# Designing a nanobody against dephospho-CoA kinase

An arginine stands out at this site on dephospho-CoA kinase from Flammeovirgaceae. It projects from a strand, and the starting nanobody meets it with both a glutamate and a tyrosine. All structures and binding effects described here are computed, not measured.

Target sequence: MQVGITGGIGAGKSFICRVFKVLGTPIYNADASAKMLMTEDLEIINEIKKVFGEEAYLENGKLNRAYLANQIFNDQKKLTAINEIVHPRVATHYENWAQIQLRKHPYVVKEAALMFSNGNYKKMDKVIVVDAPIEKRIQRVVARDHRSPKQIEDIIEKQKKEEDLFGLADYRLNNDDSTLLIPQIIELHKTFSVGEKESELI

Starting nanobody: QVQLVESGGGLVRTGGSLRLSCAASGSISSRYQFKWYRQAPGLQREWIATIEPNRPNYYASSVEGRFTGSRENEETVYLYLNNLEPEDTAVYYCEVRRYGGIRSYWGQGTQVTVSS

Predicted starting complex, target first:
């Protein structure tokens, strides 16, 4: 069984994934894998250089993030081009990883910032949304990142298109101060580990 | 087991309104999430609304502002369809699933037809 996990900034998605990992669940981080492939996959590197030039990479082989960010900020076609280079390779990399892990585990988790607006939820058996009140999300990010509440509100607004689709989720984990989070994660872990038969007995 | 029955469909003119209901029987609780879908002839089933216990509802952009969901009690939800247009013509389905469960329960659907 393939389970997607997503959530907006400050909702606590990374904490939820760490708890699943402690329970023994294999976790795939799509955003981290994309960054890894962009520096290690020779075909991706060559395709990026064709679109952005040799300046896309520093002399040490690492991504020139400032250069790429500036190029993409000024050109929507370049944003589309880099996504079309990277996303299919991340999808293949995930699928291969999941096949291996599902031979040993009853389910796997794919962690991603985007799950609904890009159609990835259709490839998952179940999707979990990690949610929290907007005020708590802001407080957590202010404390962590030293950004202003206004900057965080702007990021949340940019995520609105994805978050408006959260009604498509199969499960919601409430990461607020009023609901115990770990019992909710343990319940899902048990459900996903034993399948439909056992879940109906609870 | 949970059994669902949708009702309230019918024929209305453009600009009209309907109230759909989804009534569950069997063991159901506030831990159940209700979703509304529709399927127009020849098209795939489309999600349109999610009715959350103790939280604001979610709506697809195609119906936001026109459709309103509400939970009457643990066993019954409504979908209020306002300002109906011919493209809203479809069979409307209710789905329910327990939080922490895998199995979904579906109703038979109710036909909504909007004439010009």
């Amino acid at each position: 069984m393939q389970v997607g996990i997503t959530g907006g900034i400050g909702a606590g998605k990374s904490f939820i994934c760490r708890v699943f990992k402690v329970l023994g669940t294999p976790i795939y981080n799509a955003d981290a894998s994309a960054k890894m492939l962009m520096t290690e996959d020779l075909e991706i590197i060559n395709e990026i250089k064709k679109v952005f030039g040799e300046e896309a990479y520093l002399e040490n082989g690492k991504l020139n993030r400032a250069y790429l960010a500036n190029q993409i900020f000024n050109d929507q076609k370049k944003l589309t081009a880099i996504n079309e280079i990277v996303h299919p390779r991340v999808a293949t990399h995930y699928e291969n990883w999941a096949q291996i892990q599902l031979r040993k585990h009853p389910y796997v988790v794919k962690e991603a910032a985007l799950m609904f607006s890009n159609g990835n939820y259709k490839k998952m058996d179940k999707v979990i949304v990690v949610d929290a009140p907007i005020e708590k999300r802001i407080q957590r990010v202010v404390a962590r990142d030293h950004r202003s509440p206004k900057q965080i509100e702007d990021i949340i607004e940019k995520q609105k298109k994805e978050e408006d689709l959260f009604g498509l989720a199969d499960y919601r984990l409430n990461n607020d101060d009023s609901t115990l989070l770990i019992p909710q994660i343990i319940e899902l872990h048990k459900t996903f580990s034993v399948g439909e038969k056992e879940s109906e007995l609870i | 087991q949970v059994q669902l029955v949708e009702s309230g469909g019918g024929l209305v003119r453009t600009g009209g309104s309907l109230r759909l209901s989804c009534a569950a029987s069997g063991s159901i609780s506030s831990r159940y999430q209700f979703k509304w879908y529709r399927q127009a002839p020849g098209l795939q089933r489309e999600w349109i609304a999610t009715i959350e216990p103790n939280r604001p509802n979610y709506y697809a952009s195609s119906v936001e502002g026109r459709f309103t969901g509400s939970r009457e009690n643990e066993e019954t939800v409504y979908l209020y369809l306002n300002n109906l247009e011919p493209e809203d013509t479809a069979v409307y389905y209710c789905e329910v699933r327990r939080y922490g469960g895998i199995r979904s329960y579906w109703g038979q659907g109710t036909q909504v037809t909007v004439s010009s």

Residues are numbered sequentially along each chain, without an antibody numbering scheme, making that arginine the target's R172. The nanobody's binding loops are CDR1, CDR2 and CDR3. Each design is made from the best one so far, called the parent, and compared with it.

1. Would R55Q+R97K be worth keeping? No, predicted binding declines. In the parent, R55 in CDR2 forms a salt bridge with target D131 and a hydrogen bond with N174, while lying against the like-charged R172. The binder's R97, in CDR3, rests on target D170 and Y171 and hydrogen-bonds to the D170 backbone. Glutamine removes a charge and lysine offers fewer hydrogen bonds, but the design has no reliable placement, and neither change can be blamed alone.

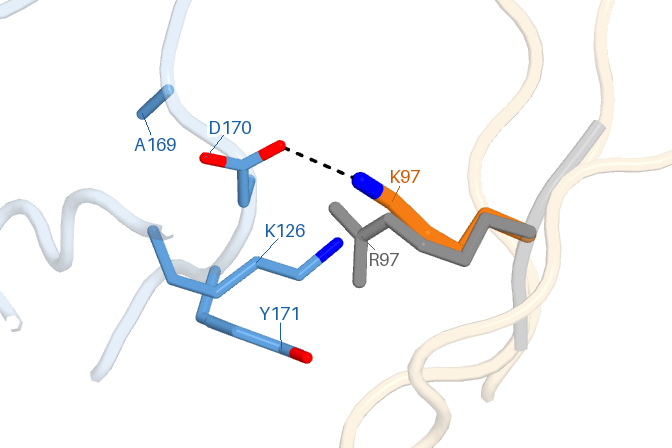
R97K is shown near target K126, D170 and Y171, with the old side chain gray, the new one orange and target residues blue. Throughout, dashed lines are the polar contacts of just the one model drawn; the text goes by what most predictions agree on, which may be fewer bonds.

2. What does R97W do to binding? It weakens predicted binding, so the parent stays. Tryptophan puts a bulky, neutral ring where a flexible, positive side chain meets target D170 and Y171. How this design would sit is uncertain, but the result suggests that arginine suits the spot despite the target's positive K126 nearby.

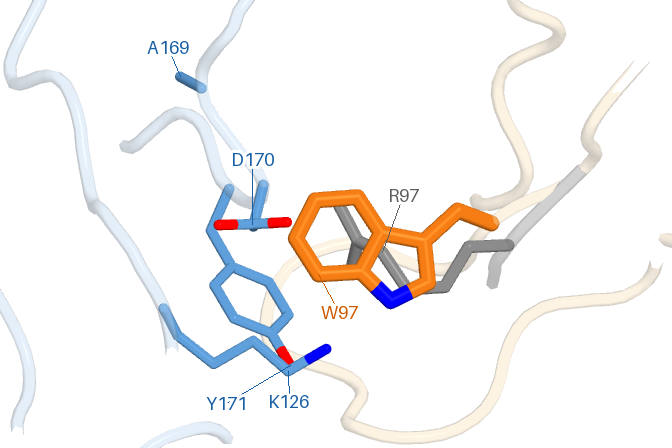
R97W is laid onto the parent's pose beside target K126, A169, D170 and Y171.

3. Is Y105G bad news for binding? Yes, modelled binding suffers. Y105 in CDR3 has no lasting contact with the target, yet the glycine design cannot be placed with confidence. Contacts do not explain this, though the tyrosine may help hold the loop in shape.

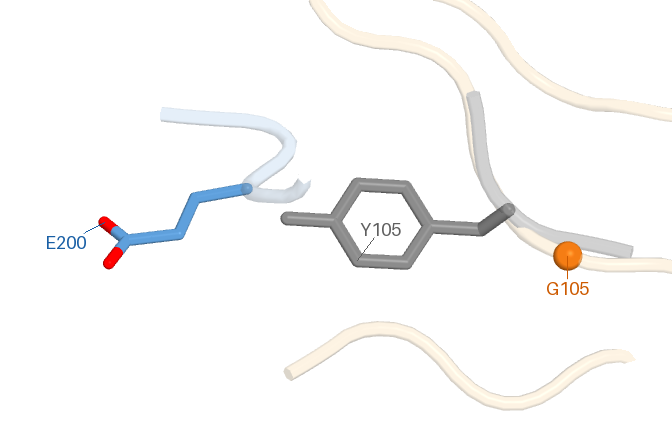
Y105G is shown with target E200.

4. If G100F were adopted, would it be worth keeping? Yes, predicted binding improves greatly, and this design becomes the parent. The CDR3 glycine offers only a backbone hydrogen bond to target T191. Phenylalanine keeps that bond and settles against target L173, Q184, E187 and L188. Covering the leucines and the carbon stems of their polar neighbours probably supplies the gain, even though the binder's R55 loses its salt bridge to D131 and its R103 leaves target E200.

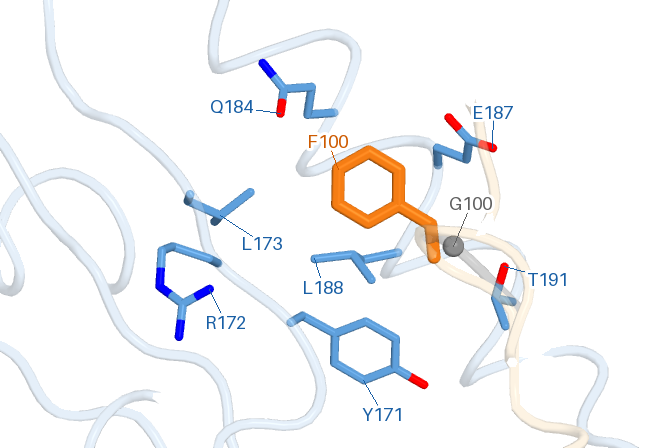
G100F is shown among target L173, Q184, E187, L188 and T191.

5. What happens to binding with F100Y? It is predicted to weaken sharply, so F100 stays. Tyrosine still meets target E187 and L188 and picks up Y171, but loses L173, Q184 and the backbone bond to T191. The binder shifts, and its Y99 loses a hydrogen bond to the target's R172 backbone. The added hydroxyl may be too large or too polar for the space the ring occupies.

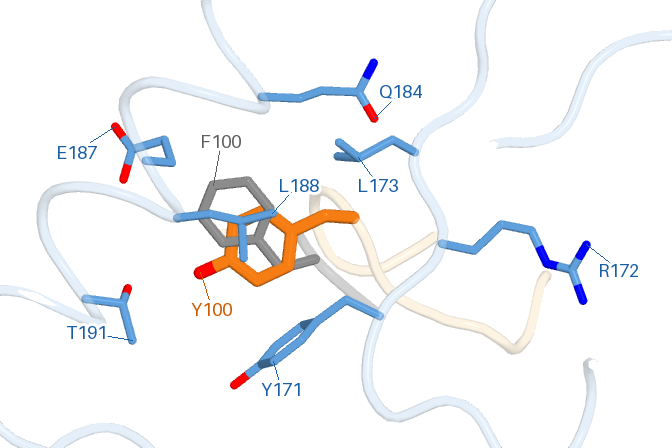
F100Y is shown near target Y171, L173, E187 and L188, with the parent laid onto the new pose.

6. Does I102P spell trouble for binding? Yes, computed binding falls, and the parent stands. The CDR3 isoleucine lies against target K126 and T191, and its backbone hydrogen-bonds to K126 and E196. Proline, which has no backbone NH and restricts the loop, keeps only the T191 contact. The binder's Y58 also stops leaning on target R172. In this setting, the losses seem to outweigh the return of the salt bridge from binder R55 to D131.

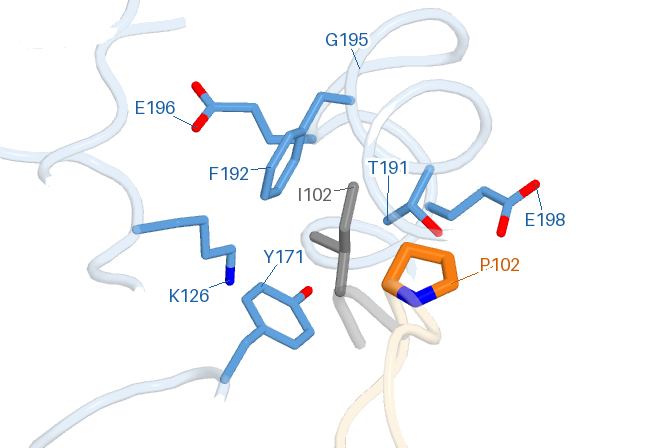
I102P is shown with target K126, T191, G195 and E196.

7. Would R97H+Y99D earn a place in the binder? No, predicted binding declines steeply. In this parent's CDR3, R97 forms a salt bridge with target D170, and Y99 hydrogen-bonds to the target's R172 backbone. Histidine is shorter than arginine and mostly neutral, while aspartate adds negative charge facing a surface with several acidic residues. Either could hurt, and no dependable pose emerges to show how.

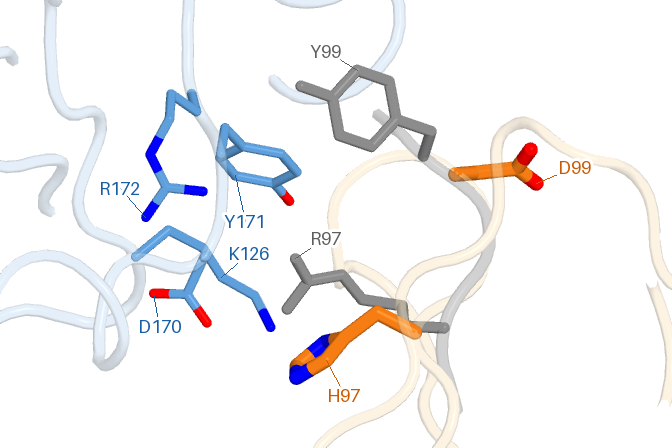
R97H+Y99D is laid onto the parent's pose beside target K126, D170, Y171 and R172.

8. How does R97K+R98S affect binding? It weakens modelled binding, and neither change is kept. Lysine preserves the salt bridge to target D170 but loses arginine's packing and backbone hydrogen bond there. Next door in CDR3, R98 only grazes target E187, and serine only grazes Y171. Elsewhere, the binder's K35 and R55 gain polar contacts, while its Y99 and F100 lose their links to target R172 and L173, respectively. Charge alone may be insufficient at position 97, although the serine could also be responsible.

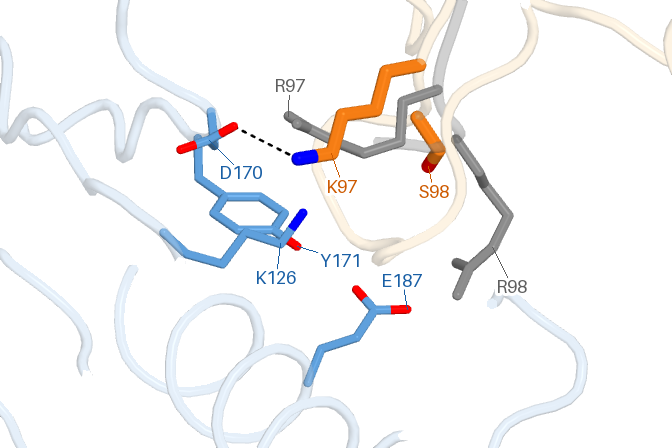
R97K+R98S is shown with target K126, D170, Y171 and E187.

9. Is R97Y bad news for binding? Yes, predicted binding suffers badly, so R97 stays. Tyrosine can pack and hydrogen-bond, but cannot replace the salt bridge to target D170, and the binder's position becomes uncertain. Together with R97W, this suggests that an aromatic ring is a poor substitute for arginine's charged, hydrogen-bonding tip.

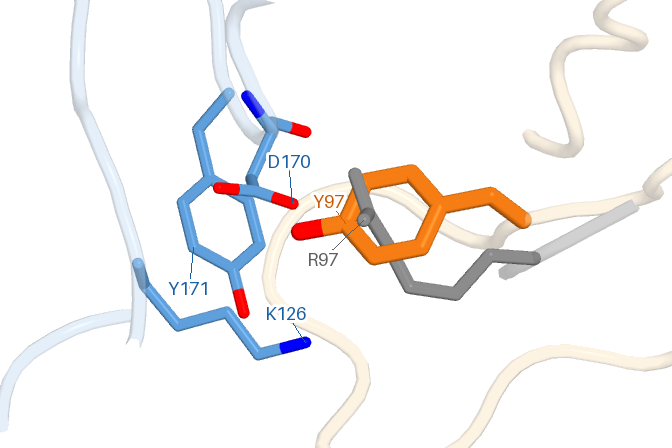
R97Y is laid onto the parent's pose near target K126, D170 and Y171.

10. If Y99L+I102P were adopted, would the pair be worth keeping? Yes, predicted binding improves, and both changes enter the parent. Leucine gives up the hydrogen bond to the target's R172 backbone and merely brushes E187, while proline again touches only T191. The binder's E52 gains packing against R172, its R55 regains the salt bridge to D131, and its R97 trades packing and a backbone bond at D170 for a hydrogen bond to target Y171. Since I102P alone does worse on the same parent, leucine probably helps the loop settle differently, but its effect without proline is untested.

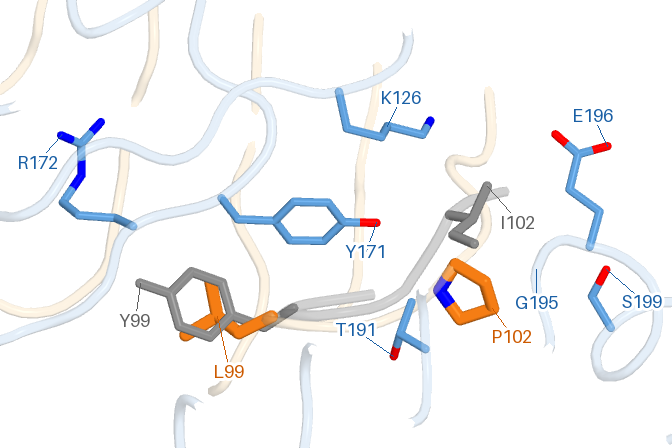
Y99L+I102P is shown with target K126, Y171, R172, T191 and E196.

11. What does Y58D do to binding? It greatly weakens computed binding and is dropped. Y58 in CDR2 lies across target F166, G167 and R172 and hydrogen-bonds to that arginine. Aspartate could in principle pair with R172, but the design finds no convincing pose. The broad ring and its reach probably matter more here than an opposite charge.

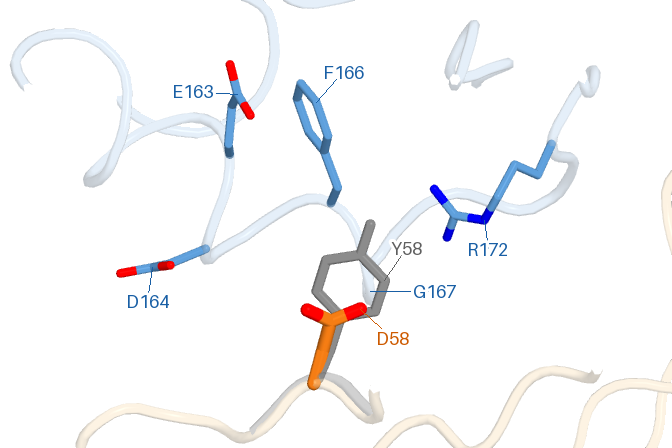
Y58D is laid onto the parent's pose beside target E163, D164, F166, G167 and R172.

12. Does I28T spell trouble for binding? No, it is good news: predicted binding rises, and T28 joins the parent. This CDR1 position makes no sustained contact with the target as either isoleucine or the smaller, more polar threonine. The contacts therefore leave the gain unexplained.

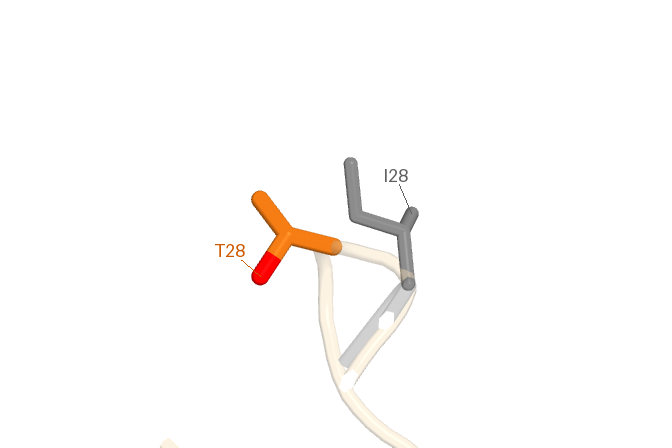
I28T is shown with the parent laid onto the new pose and no target residue close enough to draw.

13. Would Y58T be worth keeping? No, modelled binding declines steeply, and the binder cannot be placed reliably. Threonine has a hydroxyl, as tyrosine does, but is probably too short to span target F166, G167 and R172. Both small replacements thus point to a need for the full tyrosine side chain.

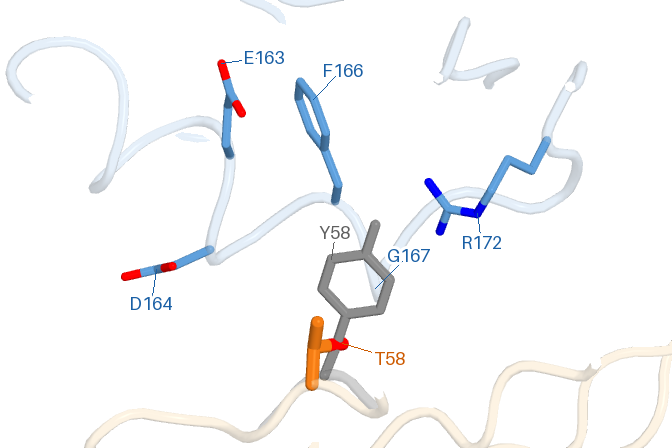
Y58T is laid onto the parent's pose near target F166, G167 and R172.

14. How does F100D+R103K affect binding? It is predicted to weaken severely, so the parent stays. Aspartate replaces the ring lying against target Q184, E187 and L188 with a negative charge that E187 could repel. R103, also in CDR3, has no persistent target contact in the parent. F100D is the likelier cause, but the changes are not separated and there is no trustworthy pose to inspect.

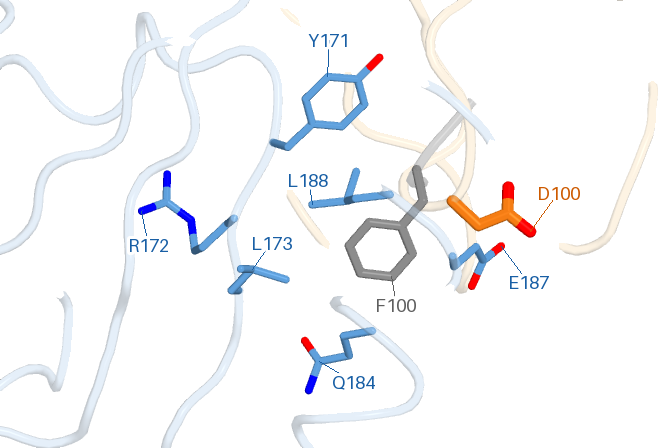
F100D is laid onto the parent's pose among target L173, Q184, E187 and L188.

15. Is N54G bad news for binding? No, it is neutral: predicted binding stays about the same, and the parent is retained. Neither asparagine nor glycine at this CDR2 position keeps in touch with the target, which fits a side chain that contributes little to the interface.

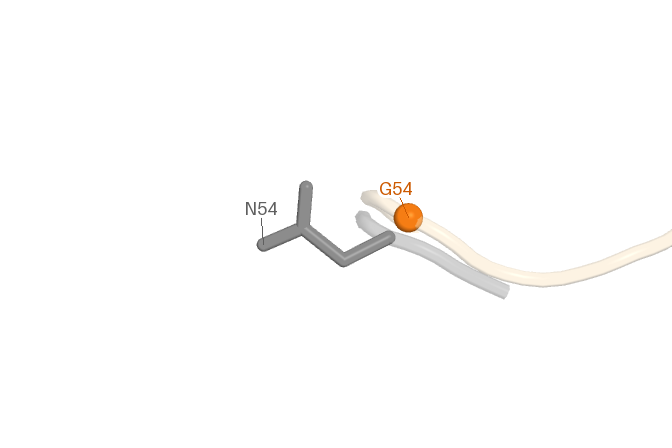
N54G is shown with no target residue close enough to draw.

The best design overall is design 12, which carries I28T+Y99L+G100F+I102P. It is predicted to bind far better than the starting nanobody, and its interface is modelled with confidence.

Final sequence: QVQLVESGGGLVRTGGSLRLSCAASGSTSSRYQFKWYRQAPGLQREWIATIEPNRPNYYASSVEGRFTGSRENEETVYLYLNNLEPEDTAVYYCEVRRLFGPRSYWGQGTQVTVSS

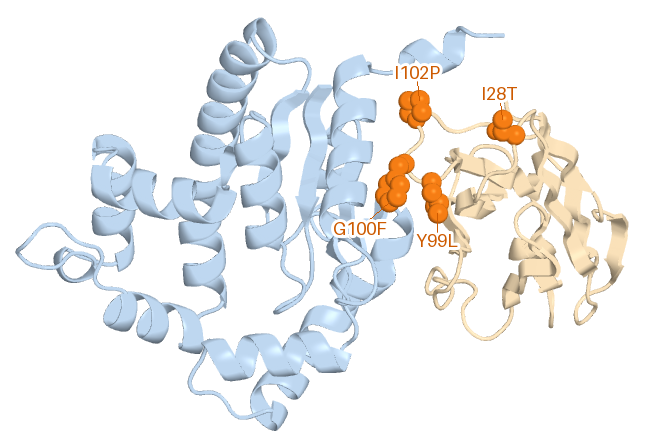
The final complex is shown with the target pale blue, the binder pale orange and the side chains that differ from the start as orange spheres.

For this target, the predictions favor three main anchors on the binder. Position 100 calls for a nonpolar ring, phenylalanine, against the target helix bearing Q184, E187 and L188. Position 58 calls for tyrosine, which covers target F166 and G167 and hydrogen-bonds to R172. Position 97 does best with arginine, which pairs with target D170 and also engages Y171.

Around these anchors, the binder's E52 and R55 form salt bridges with target R172 and D131, and its W47 rests on G167 and L168. Its Q33, K35 and T50 hydrogen-bond to the target backbone from G167 to A169. These supporting roles are modelled, but none is tested by a lone change. The predictions also favor T28, and L99 together with P102.

They argue against a hydroxyl on the ring at position 100 and probably an acid there, small polar residues at 58, aromatic residues at 97, and P102 without L99. They also disfavor glycine at 105, even though the tyrosine there has no lasting contact with the target.